The starting design is a 65-residue helical minibinder modelled against COX assembly mitochondrial protein from Cyclophyllidea.

Target sequence, possibly one domain of the protein: MGNFLFKSDTLDFAVLPSEKIEGPLGLGFPDDDRLNNVEKETLIPALCMQHVRRNHCAKEWGELAECSKKWHWASVALCRKMFDDSMNCSKKILSDPEFQEEMRKRYLELRATYRSTGIEPKY

Starting binder sequence: MSEEDKKFIYEAFKNPDADYTLEEIKRLKPLMIRFAKENNLSLSDRMLLGFSLDAVIEKYEEREQ

Backbone model:
């Protein structure tokens, strides 16, 4: 499970492959709107899932977390419905084209900030 | 897995509300995930187990504050 990606407040832009880096700090051009496969397949999905857990489905994931804190690993049996509700809520939001476009725009803003400052912004 | 690791896992399943240390919970997480995978638990079950172990770790980290 990729749960450790959801604990970070920042994206790890250092994982991007780069054979030639240009731009003001050598981190790429801030205004570039092109996305490579690592961004499409790893960074943007991590941003999406974090945003969903924090904003769109926070109630469902929060209830699952409280159930898990109460029942520990017996939660596999005792918190199943809350897990299913959390996953269903998340799948609905993640599949929405308007949400996907909003997250693409937000990703590009975060990347532009990183490329302009060298500092990974919180998301 | 070692026999000692297996005993740790079995005792944990029998006593989910025992008073563990944070280090014991952190050690238990990869062992339980590996055990679940080796015993052919579904991806869904393993995801919930992983999330639950992370929630317990968060609980214990807050306790140590």
């Amino acid at each position: 499970m990729g749960n450790f990606l959801f604990k970070s407040d920042t994206l790890d832009f250092a994982v991007l492959p780069s054979e030639k880096i240009e731009g003001p700090l050598g981190l790429g051009f801030p205004d570039d709107d092109r996305l490579n496969n690592v961004e499409k397949e790893t960074l943007i999905p991590a941003l999406c899932m974090q945003h969903v857990r924090r904003n769109h489905c926070a109630k469902e994931w929060g209830e699952l977390a409280e159930c898990s804190k109460k029942w520990h690993w017996a939660s596999v049996a005792l918190c199943r419905k809350m897990f299913d509700d959390s996953m269903n809520c998340s799948k609905k939001i993640l599949s929405d084209p308007e949400f996907q476009e909003e997250m693409r725009k937000r990703y590009l803003e975060l990347r532009a900030t990183y490329r302009s400052t060298g500092i990974e912004p919180k998301y | 897995m070692s026999e000692e690791d297996k005993k740790f896992i079995y005792e944990a399943f029998k006593n989910p509300d025992a008073d563990y240390t944070l280090e014991e919970i952190k050690r238990l997480k990869p062992l339980m995930i590996r055990f679940a995978k080796e015993n052919n638990l579904s991806l869904s079950d393993r995801m919930l187990l992983g999330f639950s172990l992370d929630a317990v770790i968060e609980k214990y980290e807050e306790r140590e504050q």

The binder's third helix lies along a largely helical target surface, placing Leu48 and Phe51 against hydrophobic side chains, with hydrogen bonds and salt bridges on either side. Binder Ala12, Pro16, Tyr20, Ile25, Leu28, Met32 and Leu53 surround target Trp73. All structures and binding outcomes here are computational estimates, and none has been measured. Each candidate is made from the best design so far.

## Candidate 1

R46S is likely a large setback. Binder Arg46, in the third helix, has no persistent target contact, yet the serine variant cannot be placed reliably. The contacts do not explain this result.

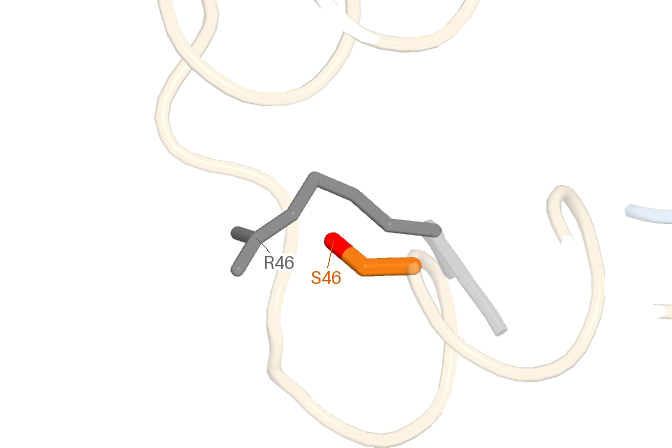
R46S, with the old side chain gray and the new one orange; target residues, blue in other close-ups, are too distant to appear. In every panel, a dashed line is a polar contact in that particular model; only those that persist from model to model count as bonds in the text.

## Candidate 2

For D17E/L48D/L49I/F51M, predicted affinity is greatly diminished, and the binding mode is uncertain. Originally, binder Asp17 grazes target His72, Leu49 meets target Val76, and Leu48 and Phe51 cover a patch including target Trp61, Leu64 and Phe83. Burying aspartate there is plausibly costly, although no edit is isolated.

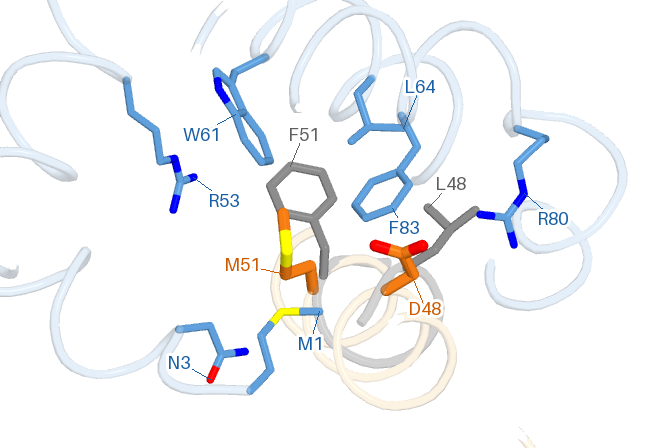
L48D/F51M superimposed on the earlier pose, near target Trp61, Leu64, Arg80 and Phe83.

## Candidate 3

With K59G, modelled binding comes out far weaker than for the starting design. Binder Lys59 rests against target Lys69 and hydrogen-bonds to its backbone and to target His72. Glycine cannot supply these contacts and may also loosen the third helix.

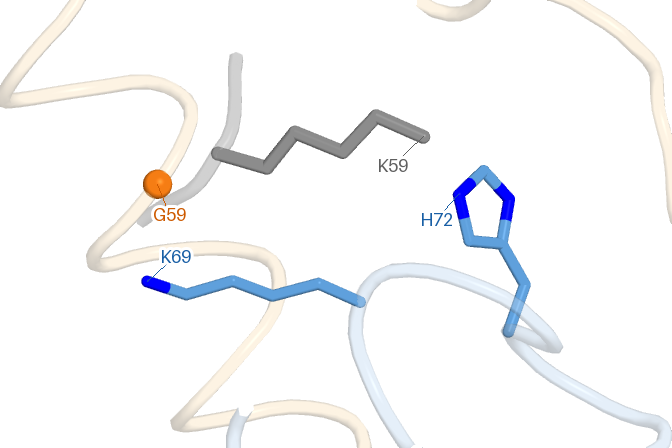
K59G beside target Lys69 and His72.

## Candidate 4

L49I alone is likely a major setback. Binder Leu49 contacts target Val76, whereas isoleucine yields no dependable complex. Both are hydrophobic, so branching nearer the backbone probably disturbs the fit or the third helix.

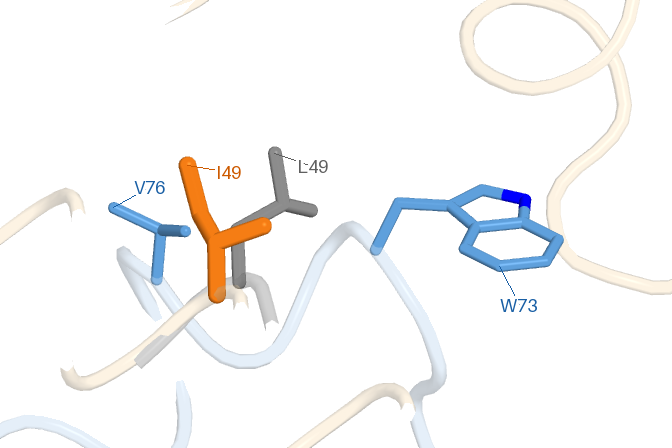
L49I beside target Trp73 and Val76.

## Candidate 5

For V56L, computed affinity is sharply diminished. Binder Val56 lies against target His72, and the leucine variant has no reliable placement. The longer side chain may crowd this target loop.

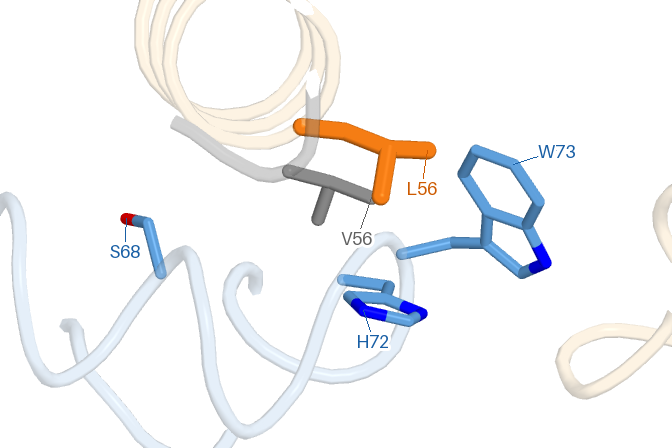
V56L with target Ser68, His72 and Trp73.

## Candidate 6

With F13I/S52N/V56K/E62Y, predicted binding comes out much weaker. Beforehand, binder Phe13 brushes target Trp73, Ser52 hydrogen-bonds to target Ser68 and Ser75, Val56 meets target His72, and Glu62 pairs with target Lys69. Added bulk at positions 52 and 56 or loss of the salt bridge could contribute, but the new geometry is unresolved.

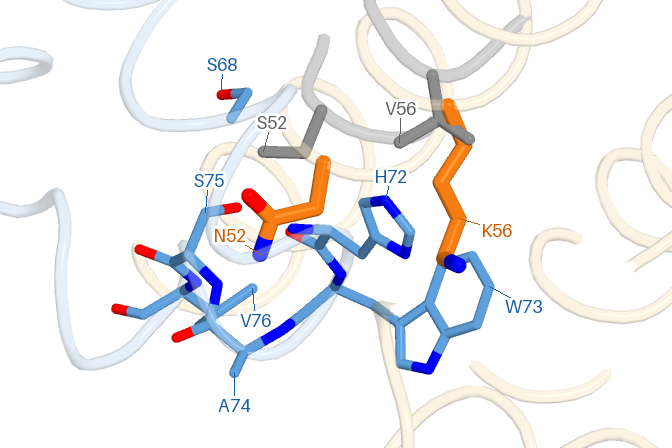
S52N/V56K overlaid on the earlier pose, near target Ser68, His72, Trp73 and Ser75.

## Candidate 7

K29V is likely a severe setback. Binder Lys29 only skims target Asn3, so contacts say little about why the complex becomes uncertain. Valine's low helix propensity might unsettle the second helix.

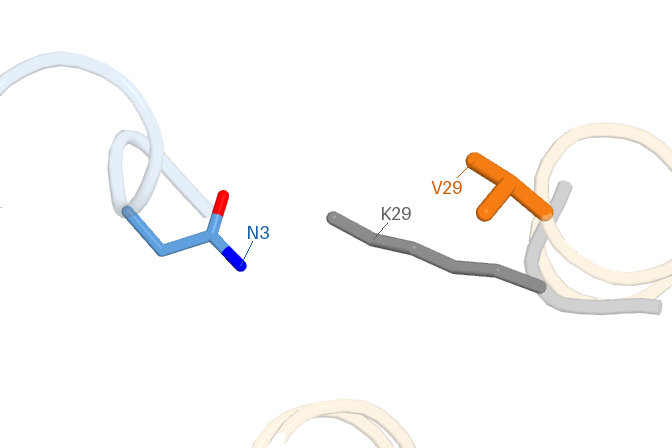
K29V superimposed on the earlier pose, near target Asn3.

## Candidate 8

L48I leaves predicted affinity far below that of the starting design. Binder Leu48 nests among target Leu64, Ser75, Val76, Arg80 and Phe83. Isoleucine gives no trustworthy arrangement, suggesting that this pocket selects for shape as well as hydrophobicity.

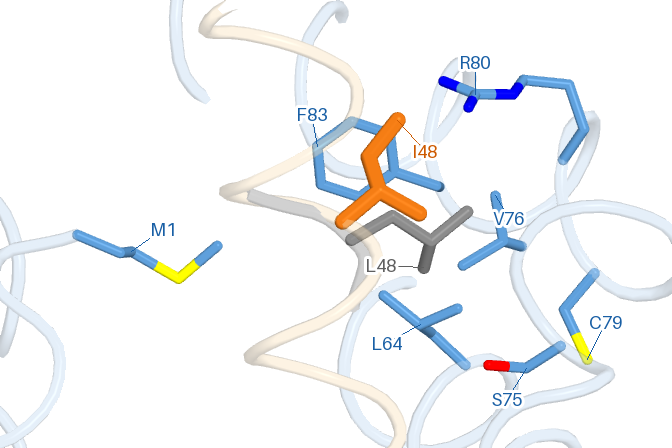
L48I overlaid on the earlier pose, among target Leu64, Val76, Arg80 and Phe83.

## Candidate 9

With I25L/L48F/A55V/K59E, computed binding comes out far weaker, and the starting design remains the best so far. The edits alter binder Ile25 against target Trp73, Leu48 in its pocket, and Ala55 and Lys59 near target Lys69. Without a reliable new pose, the effects of reshaped packing and charge reversal cannot be separated.

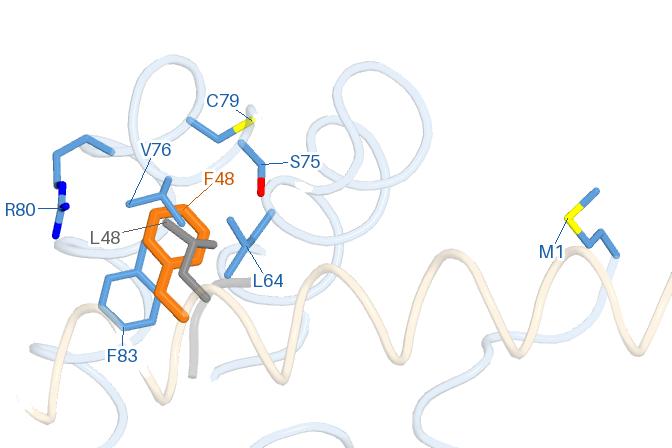
L48F among target Leu64, Val76, Cys79 and Phe83.

## Candidate 10

S44Y is likely an improvement and is carried forward. Early in the third helix, binder Ser44 hydrogen-bonds to target Arg80; tyrosine instead lies against target Phe83 and Met87 and hydrogen-bonds to target Asp84. A ring tipped with a hydroxyl appears to suit this mixed surface. Binder Asp54 also gains contact with target Leu5, while binder Met47 and Leu48 lose contact with target Phe83 and Ser75, respectively.

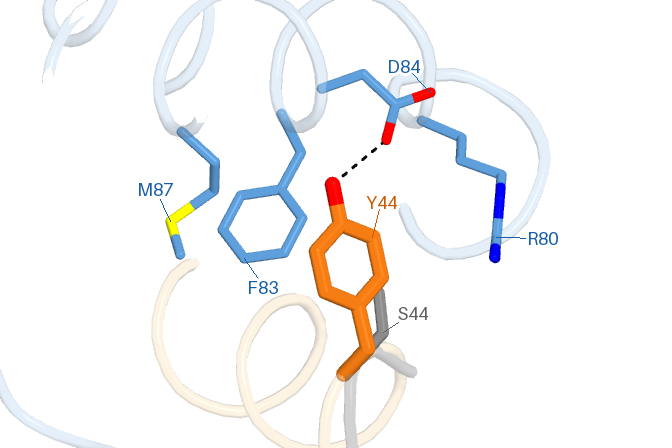
S44Y with target Arg80, Phe83, Asp84 and Met87.

## Candidate 11

D17Q roughly retains the predicted affinity of the S44Y design and is not kept. Binder Asp17, in a loop, has no stable partner, whereas glutamine hydrogen-bonds to the backbone of target Lys70 and contacts target Trp71. Binder Pro16 reaches target Ala74, but binder Phe13 loses its packing against target Trp73, possibly offsetting the gains.

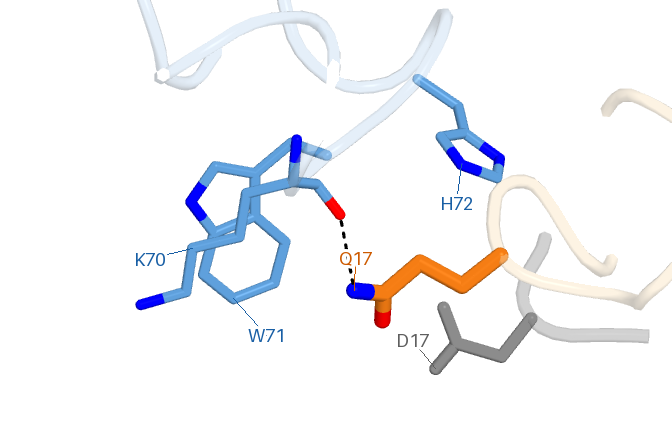
D17Q beside target Lys70, Trp71 and His72.

## Candidate 12

With I25L, modelled binding comes out far weaker than for the best design so far. Binder Ile25, in the second helix, helps enclose target Trp73, and leucine leaves the complex poorly defined. This enclosure seems sensitive even to a shifted methyl group.

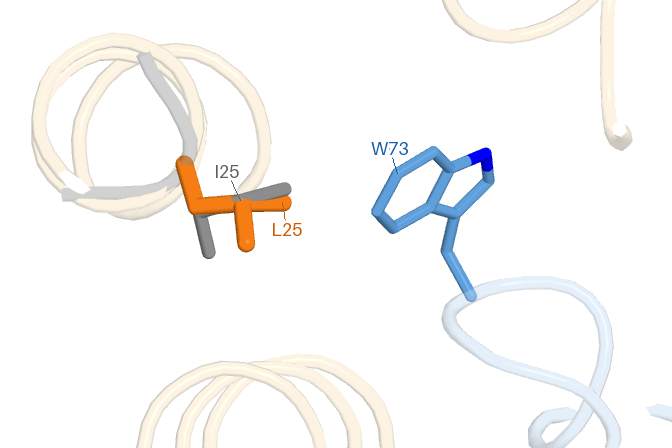
I25L superimposed on the earlier pose, beside target Trp73.

## Candidate 13

F13V/D17Q/M32L/A55V is likely an improvement, and all four edits are carried forward. Binder Val55 extends alanine's contact with target Ala65 to target Ser68 and Lys69, perhaps filling spare room. Binder Gln17 again engages target Lys70 and Trp71. At target Trp73, Leu32 preserves methionine's packing, while the smaller Val13 makes only glancing contact.

Elsewhere, contacts with target Ala74 and Ser75 are gained, and binder Glu58 loses its salt bridge to target Lys69. No single edit can be credited, and D17Q alone is predicted to be neutral.

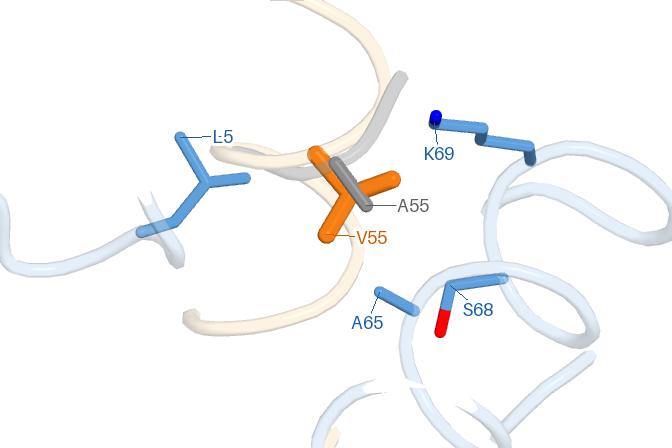
A55V with target Leu5, Ala65, Ser68 and Lys69.

## Candidate 14

For P16L/Q17L/D54E/Y60F, expected affinity is greatly diminished versus candidate 13, with no settled pose. Binder Pro16 and Gln17 hold the target segment from Lys70 to Ala74, whereas binder Asp54 and Tyr60 are peripheral. Losing proline's rigidity and glutamine's polar amide is a plausible but unisolated cause.

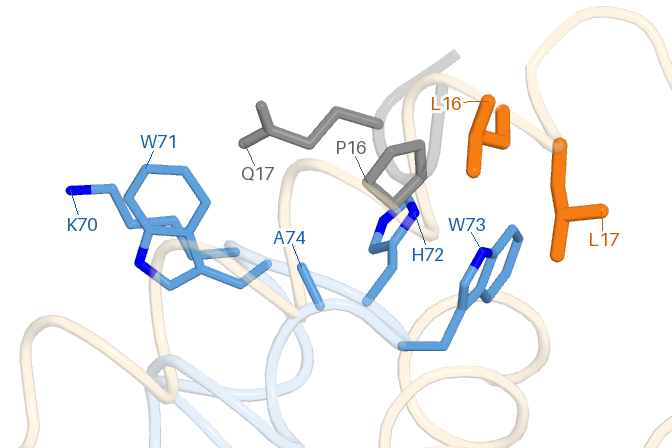
P16L/Q17L overlaid on the earlier pose, along target Lys70 to Ala74.

## Candidate 15

With L48F, predicted binding comes out about equal to the best design so far, so leucine stays. Phenylalanine keeps the same pocket partners and adds target Cys79, but binder Asp45 and Leu49 lose packing against target Val76 and Trp73, respectively. The pocket apparently accommodates a ring without net benefit.

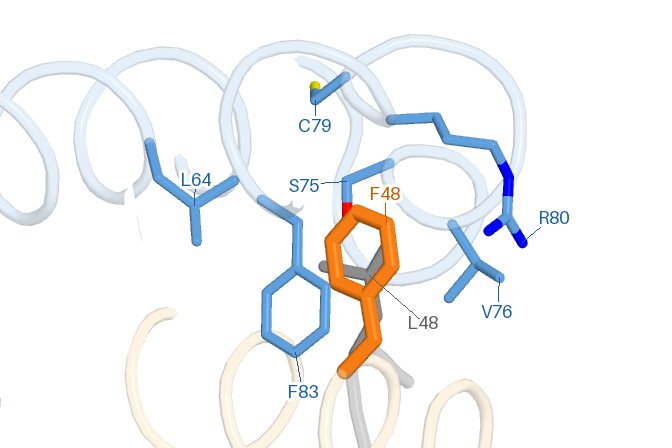
L48F among target Leu64, Ser75, Val76, Cys79, Arg80 and Phe83.

## Candidate 16

L41W is likely a wash and is not kept. In a binder loop, tryptophan turns a marginal contact with target Val76 into close packing. This may be cancelled out as binder Ser52 loses its hydrogen bonds to target Ser68 and Ser75, and binder Leu49 its contact with target Trp73.

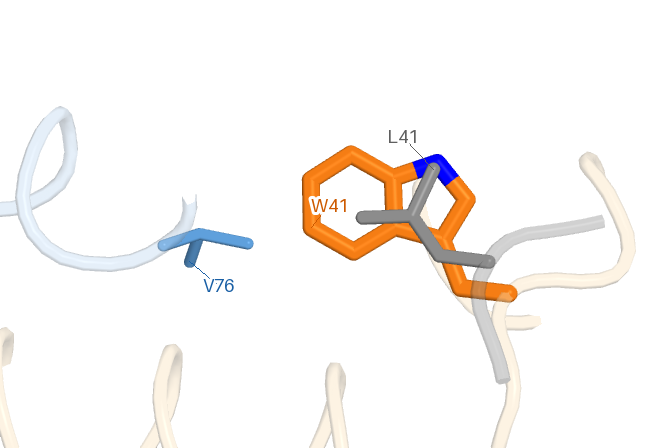
L41W beside target Val76.

## Candidate 17

P16L/V55Y/E58S/Y60H leaves computed affinity far below that of candidate 13. Binder Glu58 and Tyr60 scarcely reach the target, whereas Pro16 and Val55 fit closely against it. Tyrosine may overfill position 55, or leucine may relax the loop, but the uncertain complex cannot distinguish these explanations.

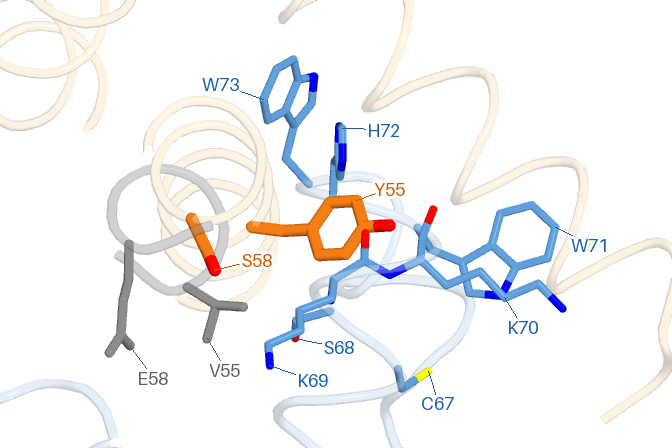
V55Y/E58S superimposed on the earlier pose, along target Cys67 to Trp73.

## Candidate 18

With E58W, modelled binding comes out stronger than for the best design so far, and the edit is kept. Binder Glu58 only brushes target Asn3 and Leu5; tryptophan lies against target Asn3, Phe4, Lys7 and Lys69. Binder Asp54 and Val55 also gain contact with target Phe4. The broad indole probably helps draw the target's N-terminal segment into the interface.

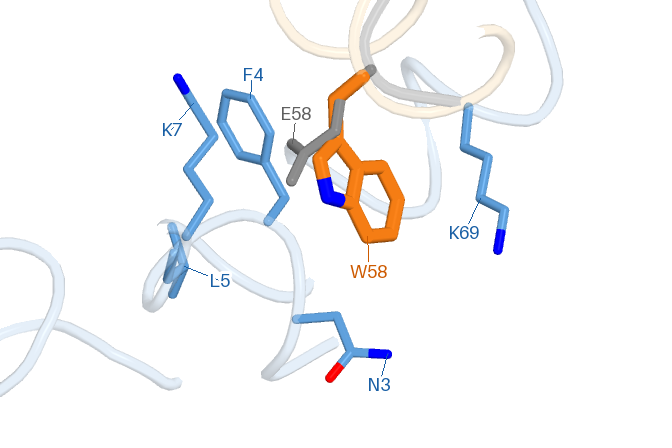
E58W with target Asn3, Phe4, Leu5, Lys7 and Lys69.

## Candidate 19

A12L is likely a large setback relative to candidate 18. Binder Ala12, in the first helix, touches target Trp73 and hydrogen-bonds to it through the backbone. Leucine gives no reliable complex, possibly because its bulk prevents this close approach.

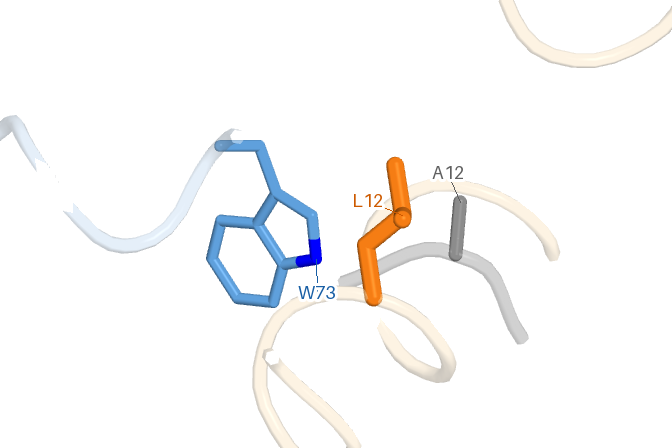
A12L beside target Trp73.

## Final design and target preferences

The best design overall is candidate 18, which carries F13V/D17Q/M32L/S44Y/A55V/E58W. Its interface is confidently modelled, and it is predicted to bind far better than the starting design.

Final binder sequence: MSEEDKKFIYEAVKNPQADYTLEEIKRLKPLLIRFAKENNLSLYDRMLLGFSLDVVIWKYEEREQ

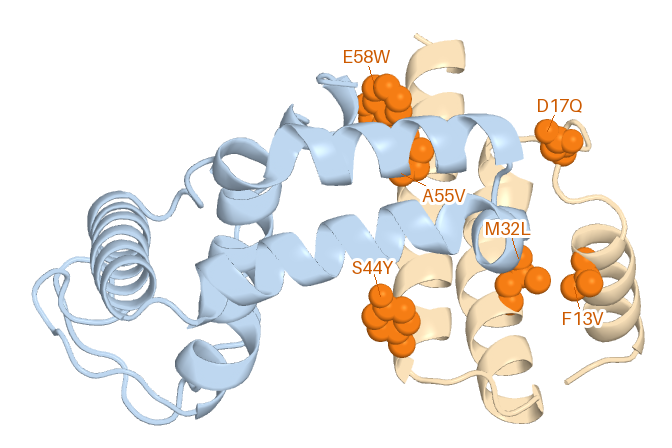
The final complex, with the target pale blue, the binder pale orange and side chains that differ from the start as orange spheres.

The predictions favor a snug hydrophobic enclosure for target Trp73, with a small Ala12 and a branched Ile25 alongside binder Pro16, Tyr20, Leu28, Leu32 and Leu53. Along the binder's third helix, they favor leucine or phenylalanine at position 48, leucine at 49, valine at 56 and a hydrogen-bonding lysine at 59. Binder Gln17, Phe51, Ser52 and Val55 supply further contacts, though no individual benefit is established for them.

The clearest predicted gains come from aromatic residues at opposite ends of the interface: binder Tyr44 by target Phe83, Asp84 and Met87, and binder Trp58 by the target's N-terminus. The predictions disfavor added bulk at binder positions 12 and 56, exchanges of leucine and isoleucine at 25, 48 and 49, and removal of the Lys59 side chain. They also favor keeping binder Lys29 and Arg46, even though neither makes substantial contact with the target.